Editing a nanobody against the UPF0122 protein Selsp_1448

The starting design is a nanobody (VHH) of 118 residues, modelled on a largely helical surface of the UPF0122 protein Selsp_1448 from Selenomonadaceae. All structures and binding effects described here are computed predictions, and none comes from an experiment.

Target sequence: MLERLFHLAELFDMYGMLLTEKQRRCLELHLFGDFSLAEVGEAVGVSRQAAYDIIHRSEQALEGYEEKLGLLRRLAKEHEELAAIGEAIRKLRTEENDAAIEAVLQRISRLLGAQREVQHDF

Starting design: EVQLVESGGGLVQPGRSLTLSCAASGFIFSPPFMGWYRQAPGKQRELVAAIGDRIIRYADSVKGRFTISRDNAKNSIYLQMNSLRPEDTALYYCAAYSRYSSEEPNYWGQGTQVTVSS

Predicted starting complex, target first:
């Protein structure tokens, strides 16, 4: 249940700009605002059933984009590799190289943070 | 090594409040999602509350009584529990997701006991 919500939120951040404006608005209210279907319908001027249909089709569209493009899956793999690299680098830390190790870890951290910001800004 | 350390549990009377804390360490980058789970004796572990960058969710049984919050600078999450009831008695676990599309949390704490009894 919660994993589905996280998955949809990540898909929305990746592909939401490919949705129509109404689809984005309905899904934003539902996913990030925790609006019920009735509340979404009131906010955008449609019935509860229409809000359900719009949200359902929007979720299906997001899943379809990921099925064809795989960008989220690729980013997840890159995140995993960067985290593993960071952990390996941390284990090489000594008193002599502490500043250099910290600089490398900061760069890895920025890359991991940049991946999340890119998802949001489109 | 990644660690999640819970604190703040204890014995309290019904109707009272308690704040749980969870400190995360060892992460290269803060986990995108963290949450509180609980397990009562003889029951399965269940979600209480979860928090991410843009999402907060609560179990229906705690909505309006519990508040989750996050301090990214300290890699910590908190659970403010108000109007506690005997059925809230459980071992409370902090959890974190380190990967997209993960079905369940990748990291768990050891748990902190909350007992609500007269």
């Amino acid at each position: 249940m919660l994993e589905r919500l996280f998955h949809l939120a990540e898909l929305f951040d990746m592909y939401g700009m490919l949705l129509t404006e109404k689809q984005r608005r309905c899904l934003e209210l539902h996913l990030f605002g925790d609006f019920s279907l009735a509340e979404v319908g009131e906010a955008v001027g449609v019935s509860r059933q229409a809000a359900y249909d719009i949200i359902h089709r929007s979720e299906q569209a997001l899943e379809g984009y990921e099925e064809k493009l795989g960008l989220l899956r690729r980013l997840a793999k890159e995140h995993e590799e960067l985290a593993a690299i960071g952990e390996a680098i941390r284990k090489l830390r000594t008193e002599e190289n502490d500043a250099a190790i910290e600089a490398v870890l900061q760069r890895i951290s920025r890359l991991l943070g940049a991946q999340r910001e890119v998802q949001h800004d489109f | 090594e990644v660690q999640l350390v819970e604190s703040g549990g204890g014995l309290v009377q019904p109707g009272r409040s308690l704040t749980l804390s969870c400190a995360a360490s060892g992460f290269i980058f803060s986990p995108p999602f963290m949450g509180w789970y609980r397990q009562a004796p003889g029951k399965q572990r269940e979600l209480v509350a979860a928090i991410g960058d843009r999402i907060i969710r609560y179990a229906d049984s705690v909505k309006g009584r519990f508040t989750i919050s996050r301090d990214n600078a300290k890699n910590s999450i908190y659970l403010q529990m108000n109007s506690l009831r005997p059925e809230d008695t459980a071992l409370y676990y902090c959890a974190a997701y380190s990967r997209y599309s993960s079905e369940e949390p990748n990291y768990w704490g050891q748990g902190t006991q909350v007992t609500v009894s007269s």

Numbering runs sequentially along each chain and follows no antibody scheme. In CDR1, binder I28 and F29 lie against target G86, R90, L112 and R116, while binder F33 meets target F6. CDR2 supplies salt bridges, pairing binder D53, R54 and R57 with target R116, D13 and D34 respectively. In CDR3, binder Y97 rests on target F6, and binder Y100 reaches target E10, L72 and A76. Each candidate makes its edits to the binder and is compared with the best design so far.

Candidate 1, F29Y+R99P, is predicted to bind better than the starting design. Binder Y29 keeps target L112 and trades target G113 and R116 for H79. The new proline also settles against target H79, where the arginine had no stable partner. Covering the histidine with these rings may explain the gain, though their shares cannot be separated. Both edits are carried forward.

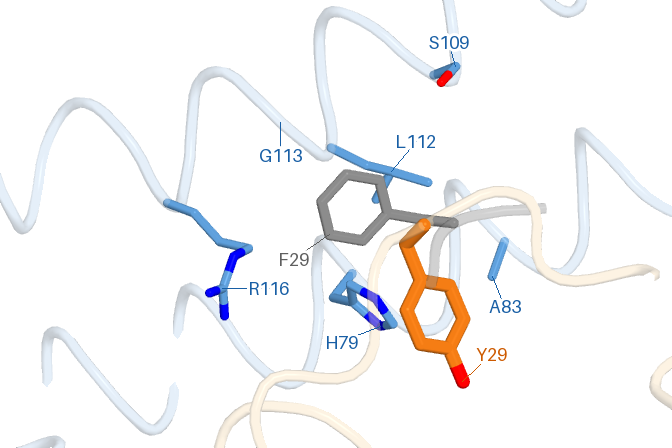
F29Y, with the old side chain in gray, the new one in orange and target residues including H79, L112 and R116 in blue. Throughout, dashed lines are the polar contacts of just the one model drawn; a bond that most other predictions lack is treated as absent in the text.

Candidate 2 is R54Y+Y97I+P99Q+Y100N, and predicted affinity falls sharply. Binder R54 had paired with target D13 and E28, and the other replaced residues had covered target F6, H79 and the patch around L72. No reliable bound arrangement emerges, so the damage cannot be traced to particular new contacts.

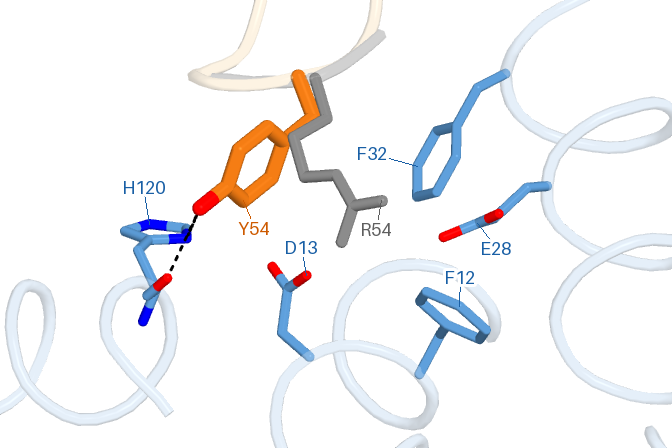
R54Y beside target F12, D13, E28 and F32.

With P99K+S101D, candidate 3 is predicted to bind far worse. The lysine gives up the proline's contact with target H79, and neither new side chain finds a lasting partner. Between them, binder Y100 loses target L72 and its backbone hydrogen bond to target E10, which suggests that the edits unsettle the loop.

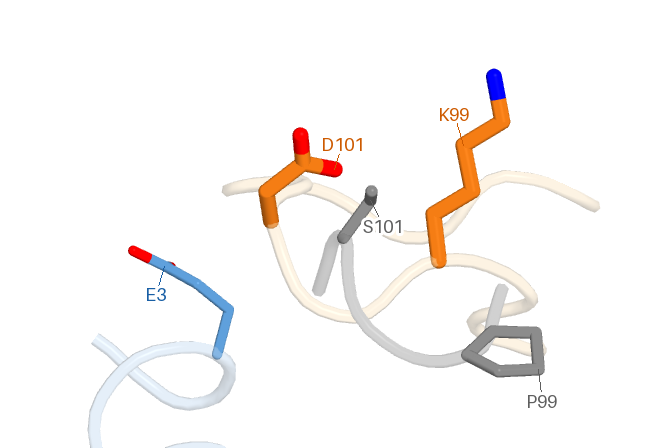
P99K+S101D near target E3, with the old binder laid onto the new pose.

Candidate 4, S30F+Y97T, has lower predicted affinity. Binder F30 only grazes target R116, as the serine did, while binder T97 loses the tyrosine's contact with target F6. Nearby, binder A50 and I55 let go of target L2 and L5 respectively. Threonine is probably too short for this hydrophobic patch.

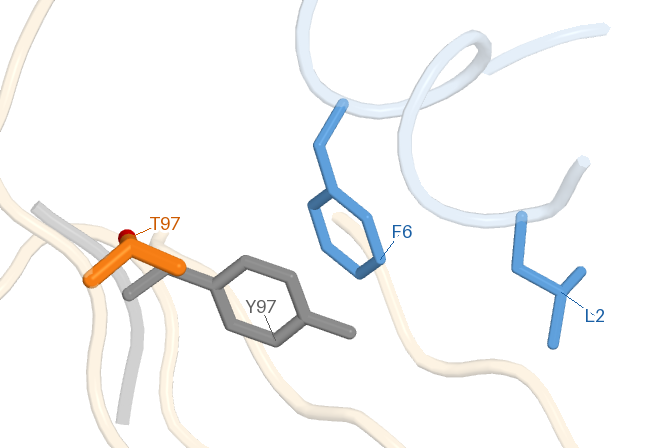
Y97T with target L2 and F6.

Candidate 5 combines S30G+F33I+R54S+Y97D, and predicted affinity is much lower. The edits remove aromatic rings from target F6 and the positive charge that faced target D13 and E28. Either loss could matter, but the new complex is too uncertain to interpret.

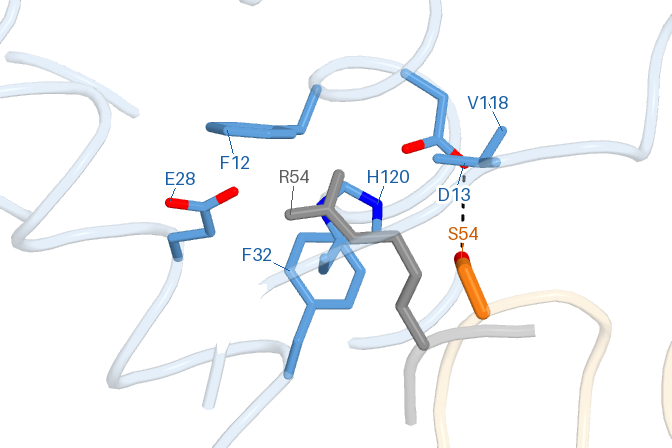
R54S among target F12, D13, E28 and F32.

For candidate 6, I28T+R54Y, predicted affinity falls. Binder T28 keeps the backbone hydrogen bond to target S109 but loses the isoleucine's packing against target A83, G86, I108 and L112. Binder Y54 lies against target D13 and F32, yet a neutral ring cannot replace the arginine's salt bridges. Both the hydrophobic and the electrostatic loss are plausible causes.

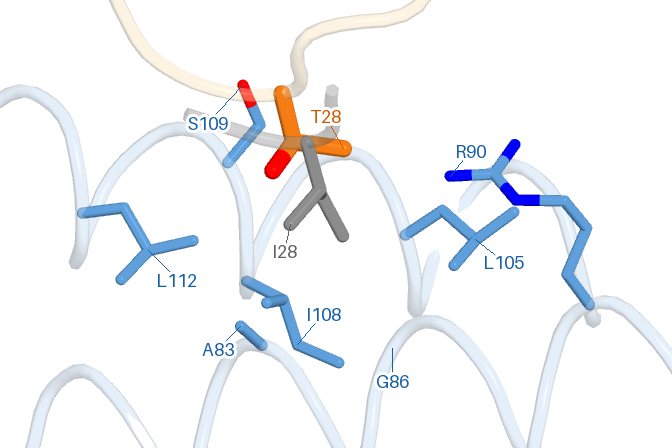
I28T facing target A83, G86, I108, S109 and L112.

For candidate 7, Y97W+S101N, predicted affinity rises. The tyrosine contacted target F6, and the larger tryptophan spans both target L2 and F6. Binder position 101 merely shifts from brushing target A76 to brushing target E10, so wider hydrophobic coverage is the likelier explanation, although neither edit is tested alone. Both join the best design so far.

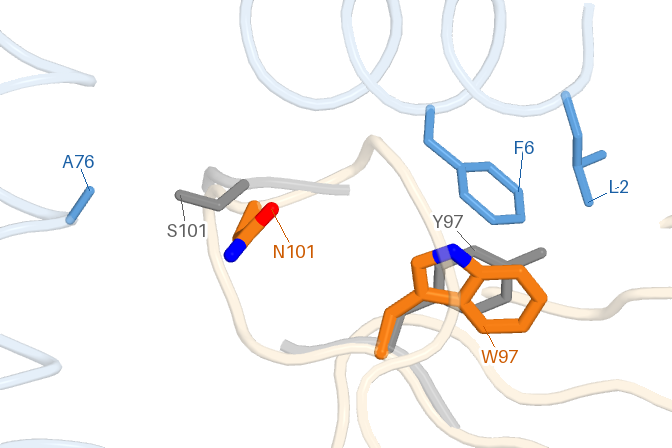
Y97W+S101N with target L2, F6 and A76.

Candidate 8, I28Q+P32R+A50W+R54F, is predicted to bind much worse. It puts a polar residue where isoleucine met target L112, a positive charge near target R116 and a bulky ring where alanine met target L2, and it removes the charge paired with target D13. These are only suspects, since the binder cannot be placed with confidence.

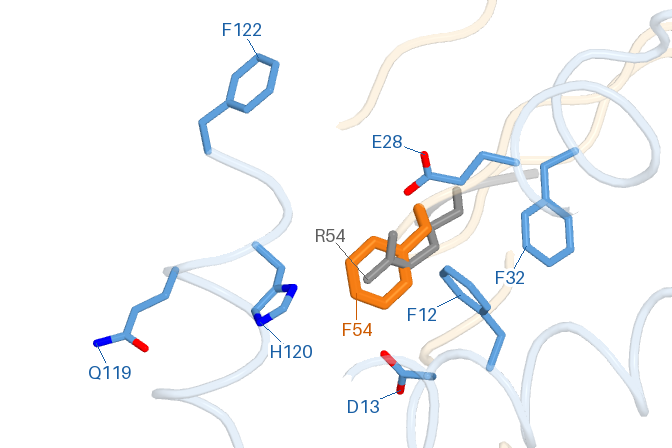
R54F near target F12, D13, E28 and F32.

Candidate 9 makes F33I+Y100S, and predicted affinity falls steeply. Binder Y100 had stretched across target L72, L75, A76 and Q119, with its backbone bonded to target E10. Serine exchanges all of that for a hydrogen bond and packing with target E80. Binder I33 keeps target F6 but loses E10, and binder W97 also comes off target F6. The new polar contact seems poor compensation for so much lost packing.

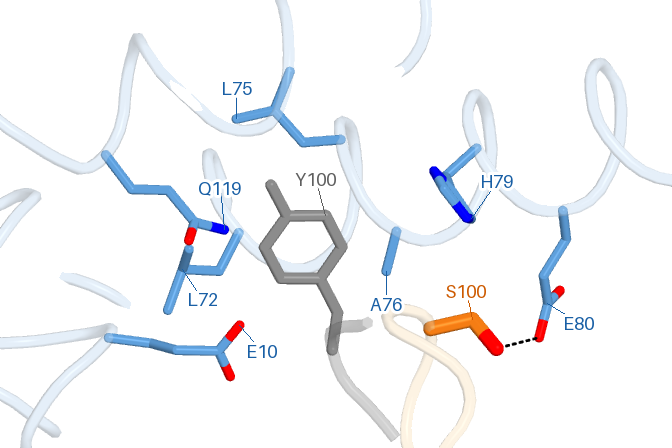
Y100S with target E10, L72, L75, A76, E80 and Q119.

With P32E+R54K in candidate 10, predicted affinity is lower. Binder E32 gains a salt bridge to target R116, which the proline hardly reached. Binder K54 retains target D13 and F32 but loses F12, and binder R70 ends up near the similarly charged target R116. Arginine's broad, flat tip may pack better here than lysine's amine, and losing proline may also loosen CDR1.

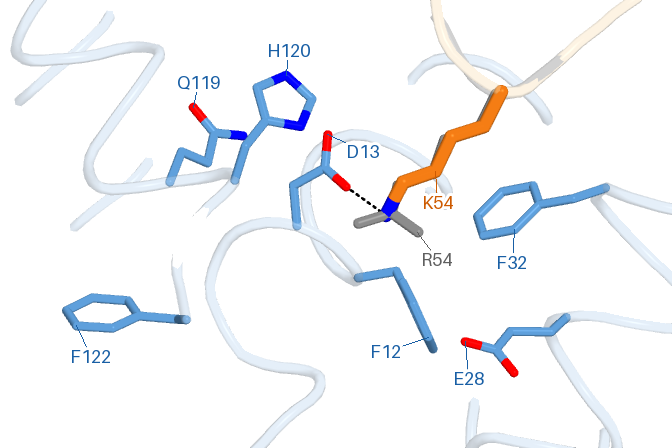
R54K alongside target F12, D13, E28 and F32.

Candidate 11, P32D+W97L+Y100H+S102M, has far lower predicted affinity. Binder D32 pairs with target R116, but binder D53 loses its own bridge to that residue. Binder L97 leaves target L2 and F6, and binder H100 retains only target A76. Although binder M102 adds target E3 to its contact with F6, shrinking the large aromatics probably outweighs that.

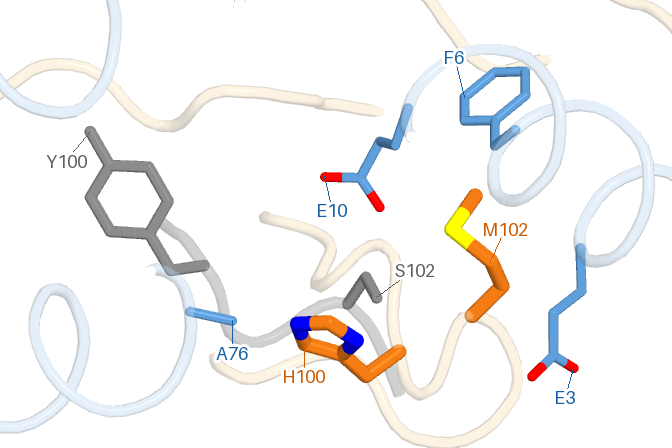
Y100H+S102M with target E3, F6, E10 and A76, the old binder superimposed on the new pose.

Candidate 12 is F33W+A50M, and it is predicted to bind far worse. Binder W33 stays on target F6 but loses E10. Binder M50 extends from target L2 to F6 as well, while binder W97 loses target L2. These modest changes do not fully explain so large a drop, though larger side chains may be competing for the same space.

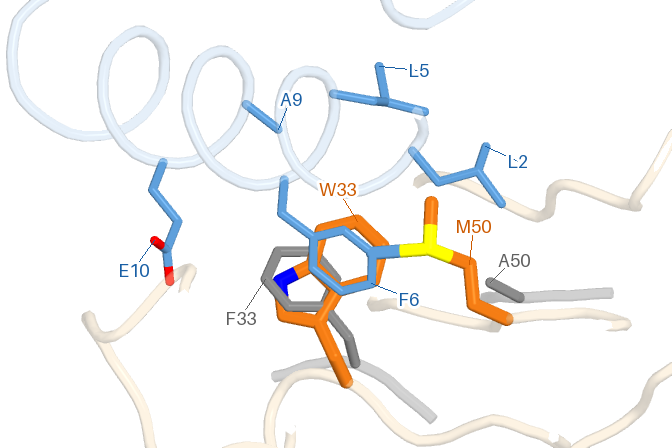
F33W+A50M against target L2, L5, F6, A9 and E10.

In candidate 13, F33Y+W97G+Y100F+S102L, predicted affinity falls a long way. Glycine leaves nothing to cover target L2 and F6 from binder position 97, and binder Y33 holds target F6 without E10. Binder F100 keeps target L72, L75 and A76 but loses the hydrogen bonds to target E10 and Q119, while binder position 102 moves from target F6 to H7. Removing the tryptophan is a likely contributor.

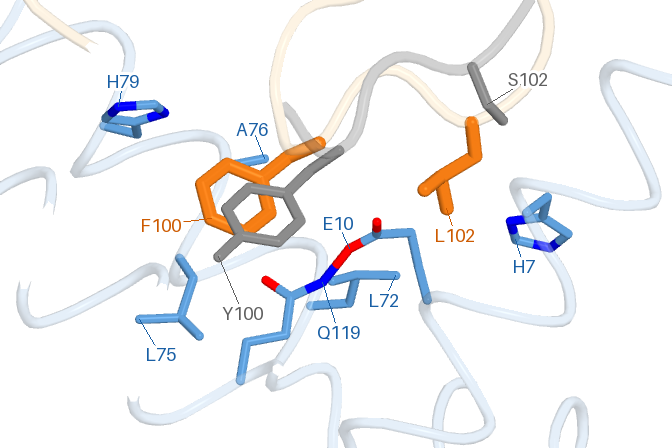
Y100F+S102L with target H7, E10, L72, L75, A76 and Q119.

Candidate 14, Y29S+D53Q+P99T+S102Q, is predicted to bind much worse. Binder positions 29 and 99 both lose target H79, and binder Q53 cannot keep the salt bridge to target R116. Binder Q102 leaves target F6, and the backbone bond from binder Y100 to target E10 disappears. The losses are too widespread to assign to one edit.

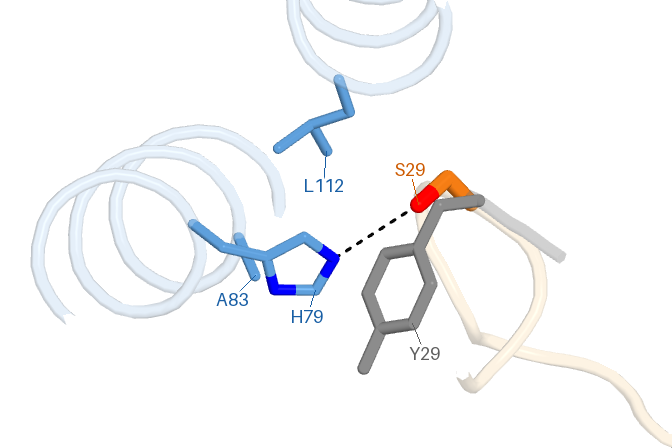
Y29S next to target H79, A83 and L112.

Candidate 15 brings Y29F+S30V+W97Y+P99R, and predicted affinity is far lower. Binder F29 preserves the packing with target H79 and L112, and binder V30 only skims target R116. Returning to binder Y97 gives up target L2. Binder R99 still reaches target H79 but brings its charge close to target R116, so repulsion may compound the lost packing.

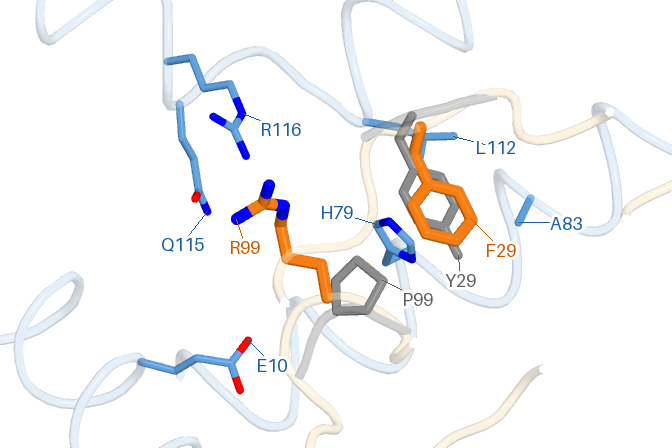
P99R+Y29F with target H79, L112, Q115 and R116.

Candidate 16 brings S30T+F33Y+S102P+E103L, and predicted affinity is higher. Binder Y33 keeps the packing with target F6 and E10 and adds a hydrogen bond to that glutamate. Binder P102 meets target E10 as well as F6, and binder L103 stays against target E3 without the former clash of negative charges. Binder T30 makes no lasting contact. Elsewhere, target R116 loses its salt bridge to binder D53 but gains packing and a backbone hydrogen bond with binder Y100.

A better match to the acidic target E3 and E10 is a reasonable reading. F33Y also appeared in candidate 13 without this hydrogen bond, so its value may depend on its neighbors. All four edits are carried forward.

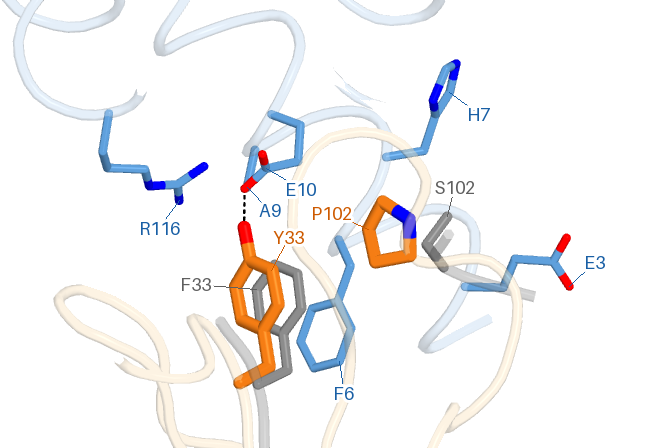
F33Y+S102P with target E3, F6, E10 and R116.

With G26D+Y29F+Y33E+P102Y, candidate 17 is predicted to bind far worse. Binder positions 26 and 29 keep their contacts, and binder Y102 adds target H7. Binder E33, however, replaces a hydrogen bond to target E10 with a nearby like charge, and binder Y100 loses its backbone bond to the same residue. Repulsion between the carboxylates is a likely part of the cost.

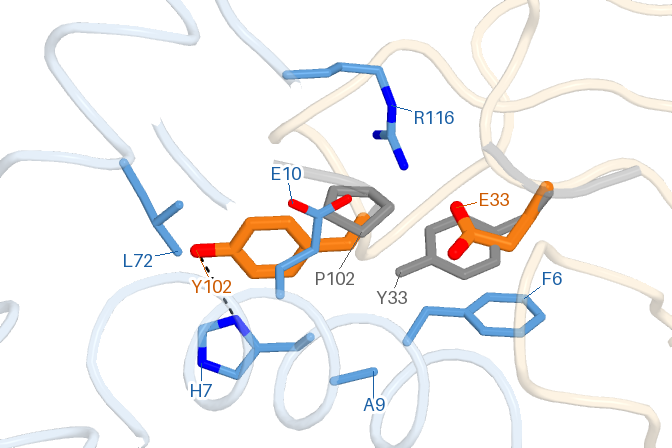
P102Y+Y33E around target F6, H7, A9 and E10.

Candidate 18, Y29F+R57S, has lower predicted affinity. Binder F29 still meets target H79 and L112. Binder R57 had packed against target L5, formed a salt bridge with target D34 and hydrogen bonded to the backbone of target L31, whereas serine only brushes target L2 and L5. Losing the arginine's reach and charge seems the more probable cause.

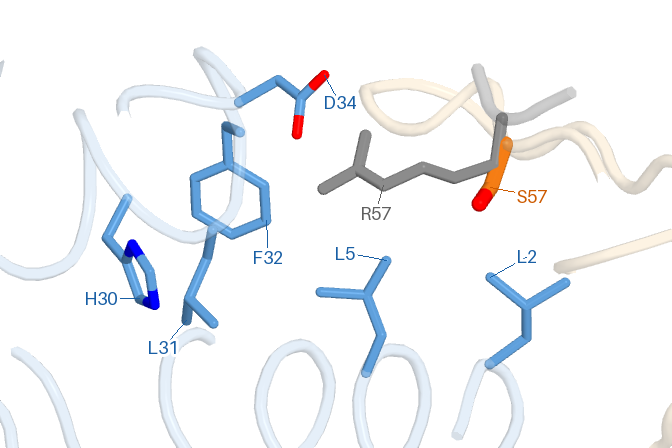
R57S with target L2, L5, L31 and D34.

Candidate 19 is W97Y+Y100F, and it is predicted to bind worse. Binder Y97 keeps target F6 but swaps target L2 for E3. Binder F100 retains broad packing and its backbone bond to target E10, yet loses the hydrogen bond to the backbone of target R116. The smaller ring, the missing hydroxyl or both could be responsible.

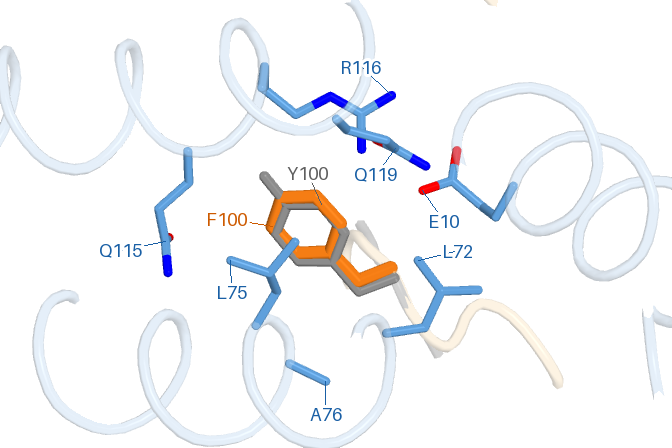
Y100F among target E10, L72, L75, A76, R116 and Q119.

The best design overall is candidate 16, which carries F29Y+S30T+F33Y+Y97W+R99P+S101N+S102P+E103L. It is predicted to bind far better than the starting design, and its interface is modelled with confidence.

Final design: EVQLVESGGGLVQPGRSLTLSCAASGFIYTPPYMGWYRQAPGKQRELVAAIGDRIIRYADSVKGRFTISRDNAKNSIYLQMNSLRPEDTALYYCAAWSPYNPLEPNYWGQGTQVTVSS

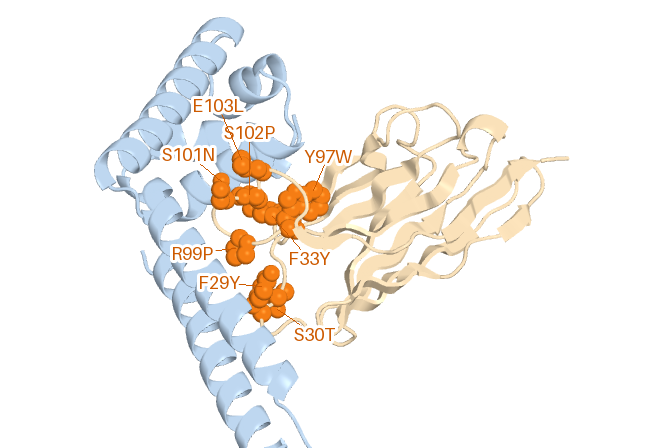
The whole final complex, with the target in pale blue, the binder in pale orange and side chains that differ from the start as orange spheres.

Because every candidate combines edits, the preferences at single positions are inferences. The predictions favor aromatic coverage of the target's helices: binder W97 across target L2 and F6, binder Y33 on target F6 with a hydrogen bond to E10, and binder Y100 over target L72, L75 and A76 with its hydroxyl available for bonding. They also favor hydrophobic binder I28 against target I108 and L112, binder Y29 and P99 around target H79, and nonpolar binder P102 and L103 beside target F6, E10 and E3. In CDR2, they favor arginines at binder 54 and 57, which combine packing with salt bridges to target D13 and D34.

The predictions argue against shrinking binder 97 or 100, replacing those arginines, enlarging binder 33 and 50 together, and placing like charges next to target E3, E10 or R116. They give little reason to pursue a new salt bridge if established packing is lost along the way.